# Nanobody replacements against a DUF1830 domain-containing protein

The target is a DUF1830 domain-containing protein from an unclassified Pseudanabaena.

Target sequence: MSKRCLCQYRNLERSVRVVRAASDKNCYIERSVFPQQYFVFWATRDTTLEVFSSLSAHLLLEDRISCDRLEVGEGDRDVF

Starting nanobody, numbered sequentially along the chain: QVQLQESGGGLVAAGGSLRLSCAASGNISSIYVMGWYRQAPGKERELVASIPRSGDIDYADSVKGRFTISRDNAKNTVYLAMASLKPEDTAVYYCAALVIPEGYPYIVNKNSMNYWGQGTQVTVSS

Predicted starting complex, target first:
């Protein structure tokens, strides 16, 4: 049984990105992410986030990112 | 469900300091960002400072250099250290959080807080 973690993706590009993920529970996640926006979601660490650009009404796959690389601050480095 | 409890408000002379605390309880593992808003009489509520779980701390221009937001993860508590207080800082201060429940993905923006405390009064006298 895969543990879920809270993940974030930030669009660092100057144009919109469409992101897609399929969860291991048959949930489908798809969102448009504008420049500098964060997309925040729960996923298993082995879920893949697919990142697409939009070009002339077409989606072009730009990246495939394992969600373990997207996990929000493990242990939150805040030292208060 | 998340509950937020503010404390530390009160009356202080101009130039003085206060520290506000906000303790979070309930389903705290789903908290993505916490922050402070304030509302003066007759004014709209405004962001003062926010501290995300990961990413950049944000401050209102009017408080930069005077206020510091910080977090103690062991106590699930966020603090607002307020220094060089001015009469225009007089307001009700609200703790707020953005909670991301499982199964509910979210595009984050500055207006995304979905849980709020009851507020604590800060009054700065001349």
């Amino acid at each position: 049984m895969s543990k879920r973690c809270l993940c974030q993706y930030r669009n660092l590009e100057r144009s919109v990105r469409v992101v897609r993920a399929a969860s291991d529970k048959n949930c489908y996640i798809e969102r448009s992410v504008f420049p500098q926006q964060y997309f925040v979601f729960w996923a298993t660490r082995d879920t893949t986030l697919e990142v697409f650009s939009s070009l002339s009404a077409h989606l072009l796959l730009e990246d495939r990112i394992s969600c373990d690389r997207l996990e929000v601050g493990e242990g939150d480095r805040d030292v208060f | 469900q998340v509950q937020l409890q503010e404390s530390g408000g009160g009356l202080v002379a101009a130039g003085g300091s206060l520290r506000l605390s906000c303790a979070a309880s309930g389903n705290i593992s789903s908290i993505y960002v916490m922050g402070w808003y304030r509302q003066a009489p007759g004014k709209e509520r405004e962001l003062v400072a926010s501290i995300p779980r990961s990413g950049d701390i944000d401050y209102a221009d009017s408080v930069k250099g005077r206020f510091t937001i910080s977090r103690d993860n062991a106590k699930n508590t966020v603090y607002l250290a307020m220094a060089s207080l001015k009469p225009e800082d007089t307001a009700v201060y609200y703790c707020a959080a953005l909670v991301i429940p499982e199964g509910y993905p979210y595009i984050v923006n500055k207006n995304s807080m979905n849980y709020w405390g009851q507020g604590t009064q800060v009054t700065v006298s001349s």

All structures here are computed, and each replacement's effect is inferred from the modelled interface rather than measured.

## Trial 1: Y106L

What happens when leucine replaces the binder's CDR3 Tyr106?

Prediction: Affinity is much lower than for the starting design, our initial reference. Tyr106 forms a backbone-to-backbone hydrogen bond with target Val40, whereas the variant cannot be placed reliably on the target. Leucine has the same backbone groups, so the aromatic ring may help hold the loop in shape.

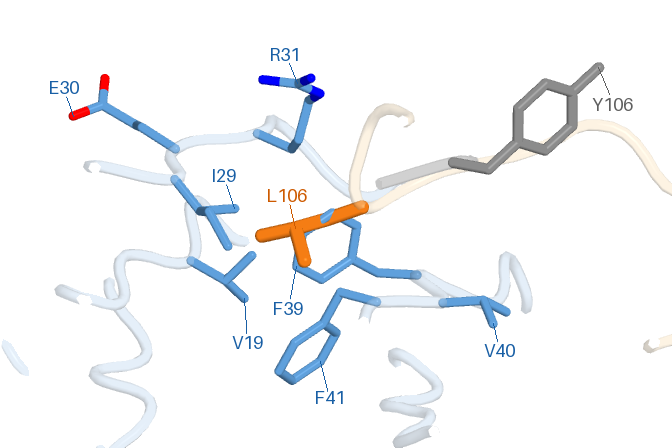
Y106L, overlaid on the earlier pose near target Phe39, Val40 and Phe41, with the old side chain gray, the new one orange and target residues blue. Only one of the repeated predictions is pictured each time, with dashes for its possible hydrogen bonds; the text goes by what most predictions agree on, which may be fewer bonds.

## Trial 2: K110E

What does reversing the charge of CDR3 Lys110 do?

Prediction: The replacement is harmless but brings no gain, and the reference stays. Neither lysine nor glutamate touches the target consistently, which probably explains the tolerance.

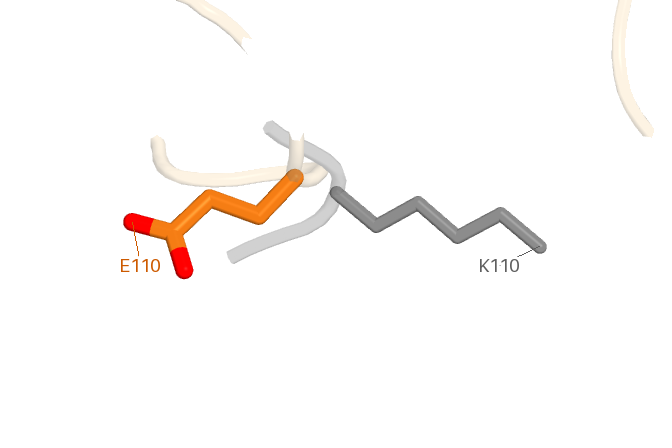
K110E, with no target residue close enough to draw.

## Trial 3: P52F + P105A

How does the binder fare with phenylalanine for CDR2 Pro52 and alanine for CDR3 Pro105?

Prediction: The pair stabilizes the complex and becomes the reference. Pro52 has no lasting contact, and Phe52 only grazes target Phe80. Ala105 keeps proline's hydrophobic contacts with target Ile29, Phe39 and Phe41. Binder Pro101 gains a backbone hydrogen bond to target Trp42, although binder Glu102 loses its salt bridge to target Arg4. Removing prolines may let the loops settle differently, but neither replacement can be credited alone.

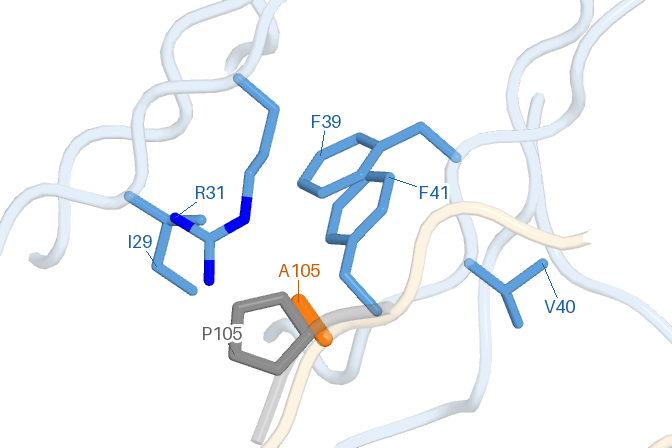
P105A beside target Ile29, Phe39 and Phe41.

## Trial 4: P101A

What follows from exchanging CDR3 Pro101 for alanine?

Prediction: This is a poorer binder, so the reference stands. Proline's backbone hydrogen bond to target Trp42 gives way to a faint contact, and binder Ala105 loses target Phe41. Binder Ile100 gains contacts with target Phe41 and Trp42, suggesting that the loop shifts without a net benefit.

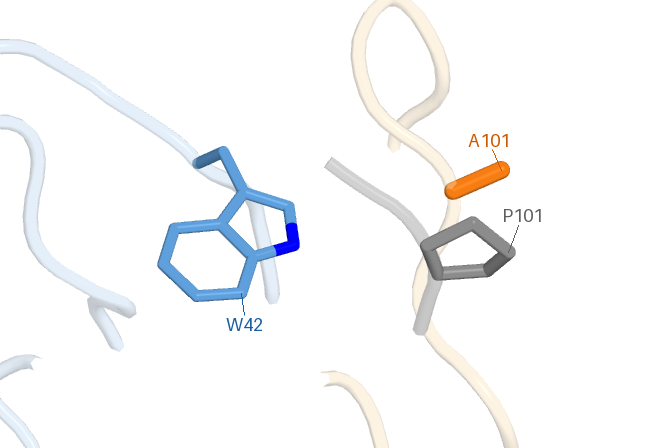
P101A beside target Trp42.

## Trial 5: S30H + V108T

What is the effect of histidine at CDR1 position 30 with threonine at CDR3 position 108?

Prediction: Affinity is lower, and the pair is dropped. His30 rests against target Trp42, which serine only brushes. Thr108 keeps the backbone hydrogen bond with target Tyr38 but loses valine's contact with target Val40. A hydroxyl may suit that nonpolar spot less than a methyl, though the replacements are not tested separately.

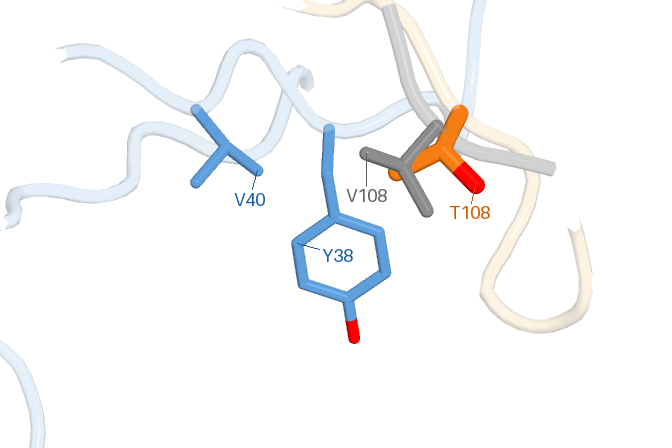
V108T beside target Tyr38 and Val40.

## Trial 6: I100G + P101I

How does CDR3 respond when Ile100 and Pro101 become glycine and isoleucine?

Prediction: Affinity is about the same, and the reference is unchanged. Ile100's contacts with target Leu6 and Val40 disappear, as do both positions' backbone hydrogen bonds to target Trp42. CDR2 may compensate: Phe52 meets target Tyr38, while Ser54 and Asp56 hydrogen-bond to target Gln8.

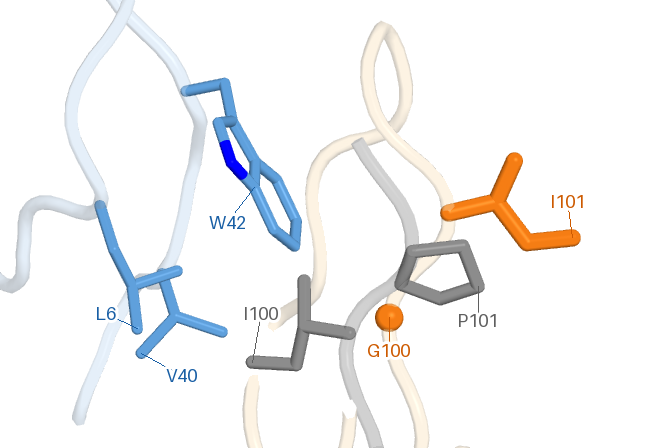
I100G + P101I beside target Leu6, Val40 and Trp42.

## Trial 7: Y104F

What happens when CDR3 Tyr104 loses its hydroxyl?

Prediction: The replacement is neutral and is not kept. Either ring only skims target Val40, Phe41 and Trp42, so the hydroxyl appears dispensable. The salt bridge from binder Glu102 to target Arg4 returns with no evident benefit.

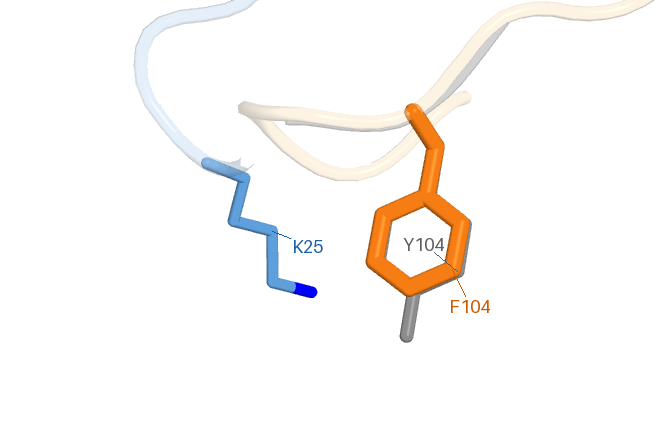
Y104F near target Lys25.

## Trial 8: R53Y + S54Q

How do tyrosine and glutamine compare with CDR2 Arg53 and Ser54?

Prediction: Together they destabilize the complex, and the reference holds. Tyr53 keeps arginine's contacts with target Val72 and Phe80 but misses Leu6, which binder Tyr32 also loses. Gln54 hydrogen-bonds to target Gln8, whereas serine only grazes target Val72. The lost hydrophobic contact may outweigh that bond, but the two effects cannot be separated.

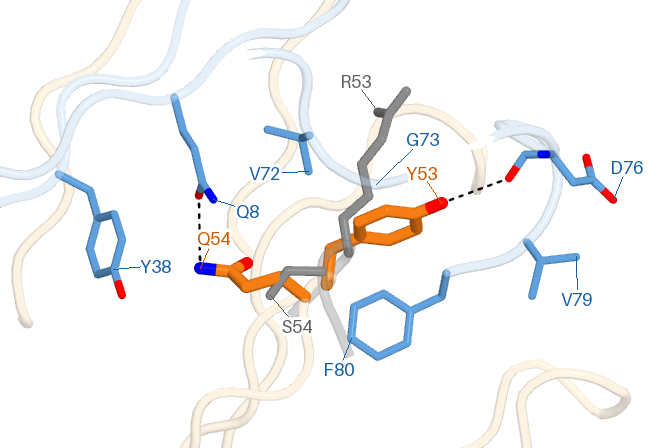
R53Y + S54Q near target Gln8, Val72 and Phe80.

## Trial 9: P101S

What does serine do in place of CDR3 Pro101?

Prediction: Affinity is higher, making this the new reference. Ser101 only brushes target Trp42, losing proline's backbone hydrogen bond, and binder Ile100 loses its own bond to Trp42 and its contact with target Val40. Meanwhile, binder Phe52 meets target Tyr38, and binder Ser54 and Asp56 hydrogen-bond to target Gln8. The benefit may be indirect, although the same CDR2 contacts bring no net gain in trial 6.

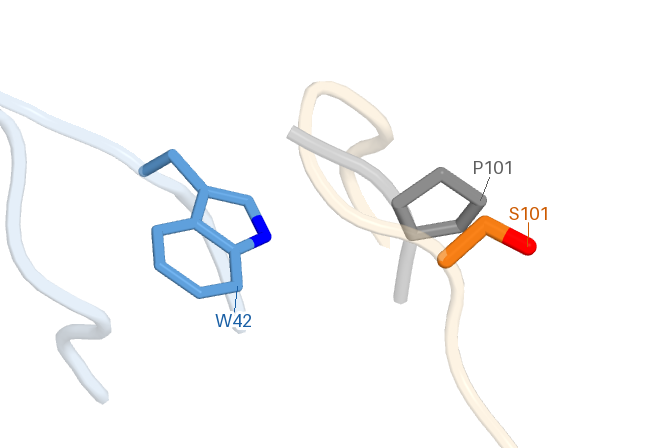
P101S beside target Trp42.

## Trial 10: S101N

How does asparagine compare with serine at that CDR3 position?

Prediction: It is very harmful, so serine stays. Both residues make only slight contact with target Trp42, and binder Ile51 loses target Phe80. These contacts do not explain so large a drop. Given the results for alanine and asparagine, neither smallness nor polarity alone accounts for serine's advantage.

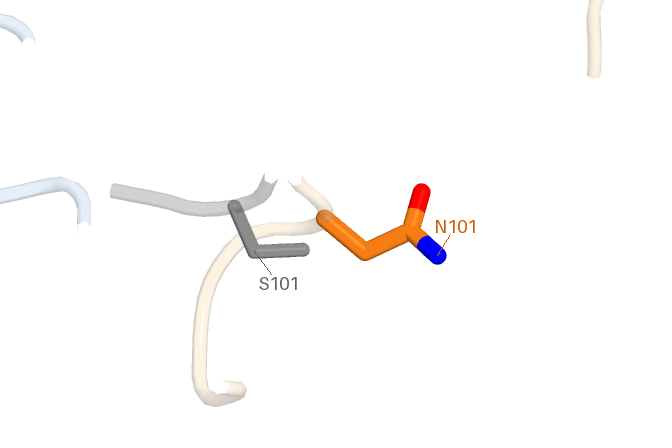
S101N, with the old binder overlaid on the new pose and no target residue close enough to draw.

## Trial 11: I107Q

What happens when CDR3 Ile107 becomes a polar glutamine?

Prediction: The complex is strongly destabilized, and isoleucine is retained. Ile107 nestles against target Arg31, Gln37 and Phe39. Glutamine keeps only Phe39 of these and adds a hydrogen bond to the backbone of target Ser32, while binder Val108 loses target Val40. The new bond seems a poor trade for a close nonpolar fit.

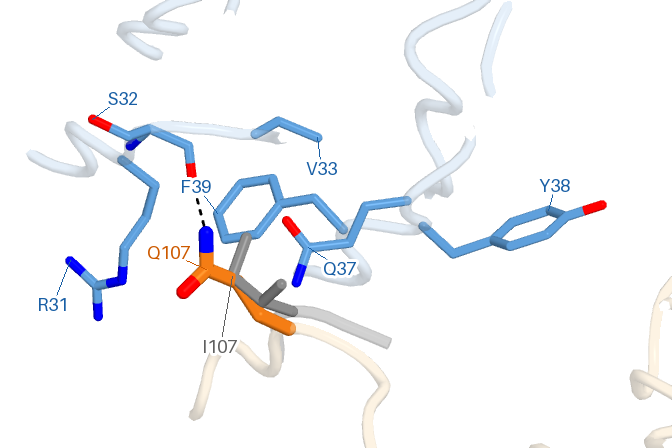
I107Q among target Arg31, Ser32, Gln37 and Phe39.

## Trial 12: I107W + N109S

What do tryptophan at 107 and serine at 109 bring to CDR3?

Prediction: The result is a far poorer binder, leaving the reference in place. Trp107 keeps isoleucine's partners and hydrogen-bonds to the backbone of target Ser32, but Ser109 largely gives up asparagine's contact with target Gln37. Binder Val108 again loses target Val40. The bulky ring may displace the neighboring chain, though serine could share the responsibility.

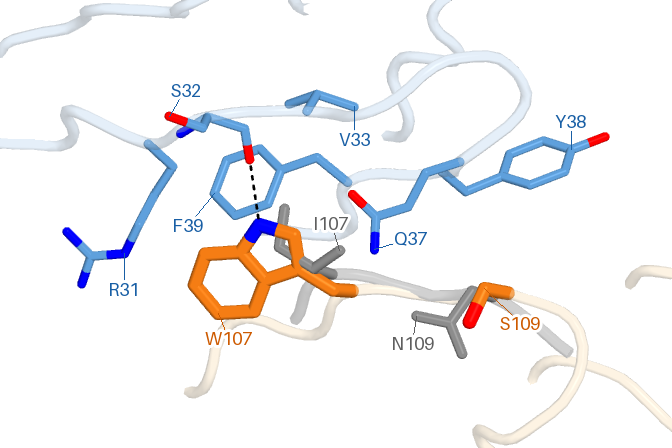
I107W + N109S near target Arg31, Ser32, Gln37 and Phe39.

## Trial 13: I28T

What is the effect of threonine in place of CDR1 Ile28?

Prediction: Affinity falls sharply, and the replacement is discarded. Both side chains lie only at the fringe of target Phe80. Yet binder Ile51, Phe52 and Ser54 lose target Phe80, Tyr38 and Gln8, respectively, even as binder Ile100 regains target Val40 and Trp42. Ile28 may support the loop arrangement from within the nanobody.

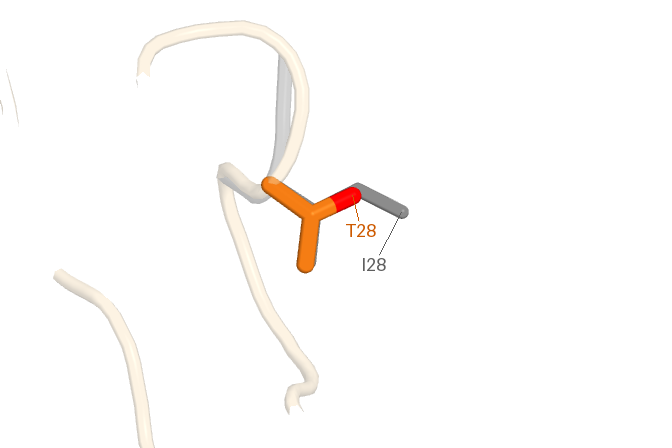
I28T, with the old binder overlaid on the new pose and no target residue close enough to draw.

## Trial 14: R53N

How does the design fare with the shorter, uncharged asparagine at CDR2 position 53?

Prediction: The replacement is very harmful, and arginine remains. Arg53 lies against target Leu6, Val72 and Phe80, whereas asparagine only grazes Val72, Asp76 and Phe80. Binder Ser54 and Asp56 also lose their hydrogen bonds to target Gln8. Arginine's reach probably matters, since the tyrosine in trial 8 also misses Leu6.

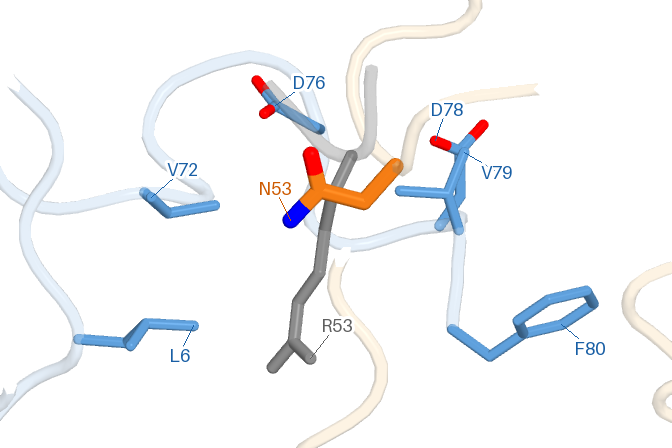
R53N near target Leu6, Val72, Asp76 and Phe80.

## Trial 15: N109D

What follows when CDR3 Asn109 becomes aspartate?

Prediction: The replacement is helpful and joins the reference. Asp109 keeps asparagine's contact with target Gln37 and adds a hydrogen bond to it. A carboxylate is a strong acceptor and occupies nearly the same space, which plausibly explains the gain.

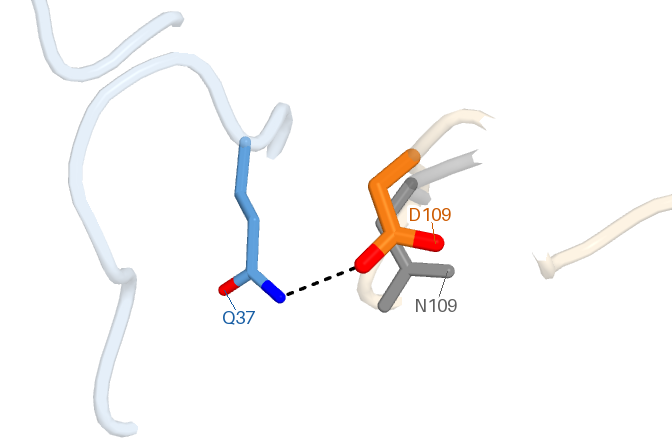
N109D beside target Gln37.

## Trial 16: M34Y + F52M

What happens with tyrosine at CDR1 position 34 and methionine at CDR2 position 52?

Prediction: Affinity hardly changes, and the reference stays. Tyr34 takes over methionine's contact with target Phe80, and Met52 takes over phenylalanine's with target Tyr38. Both sites seem to accept either an aromatic or a flexible nonpolar side chain, at least in this combination.

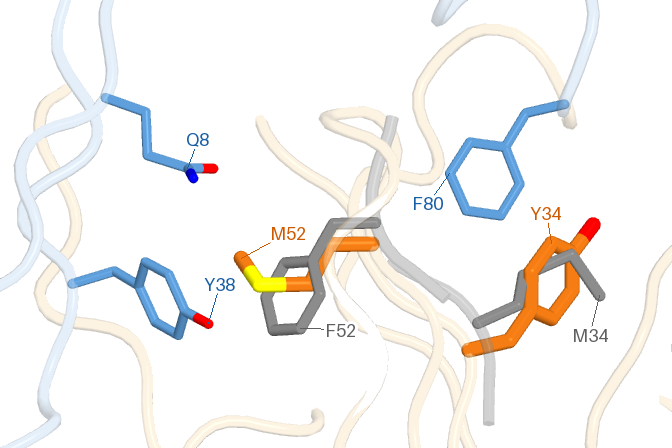
M34Y + F52M near target Gln8, Tyr38 and Phe80.

## The resulting design

The best design carries P52F + P101S + P105A + N109D. Its predicted affinity is much higher than the starting nanobody's, and its interface is modelled with confidence.

Final sequence: QVQLQESGGGLVAAGGSLRLSCAASGNISSIYVMGWYRQAPGKERELVASIFRSGDIDYADSVKGRFTISRDNAKNTVYLAMASLKPEDTAVYYCAALVISEGYAYIVDKNSMNYWGQGTQVTVSS

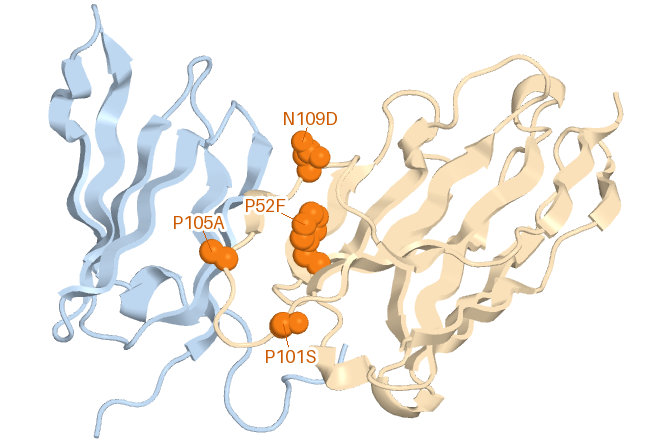
The whole final complex, with the target pale blue, the binder pale orange and side chains that differ from the start as orange spheres.

## What this target wants from a binder

The predictions favor a CDR3 that runs along the target's strand from Gln37 to Trp42, with binder Tyr106 and Val108 pairing backbone to backbone with target Val40 and Tyr38. They favor an aromatic tyrosine at binder position 106, compact nonpolar side chains at 107 and probably 108, and an aspartate acceptor at 109. A small alanine suffices at 105. Serine does best among the residues tried at 101, and in the final model its backbone hydrogen-bonds to target Trp42.

Nearby, target Phe80 is surrounded by binder Ile31, Met34, Ile51, Arg53, Arg71 and Val78. The models favor the long Arg53, which also spans target Leu6 and Val72 and hydrogen-bonds to the backbone of target Asp78. Binder Phe52 offers a nonpolar surface to target Tyr38. Polar contacts complete the site: binder Tyr32, Ser54 and Asp56 hydrogen-bond to target Gln8, and binder Asp58 forms a salt bridge with target Arg10.

The predictions disfavor leucine at binder position 106, asparagine at 53 or 101, alanine at 101, and glutamine or possibly tryptophan at 107. They also disfavor threonine at 28, so a residue with little target contact is not necessarily free to change.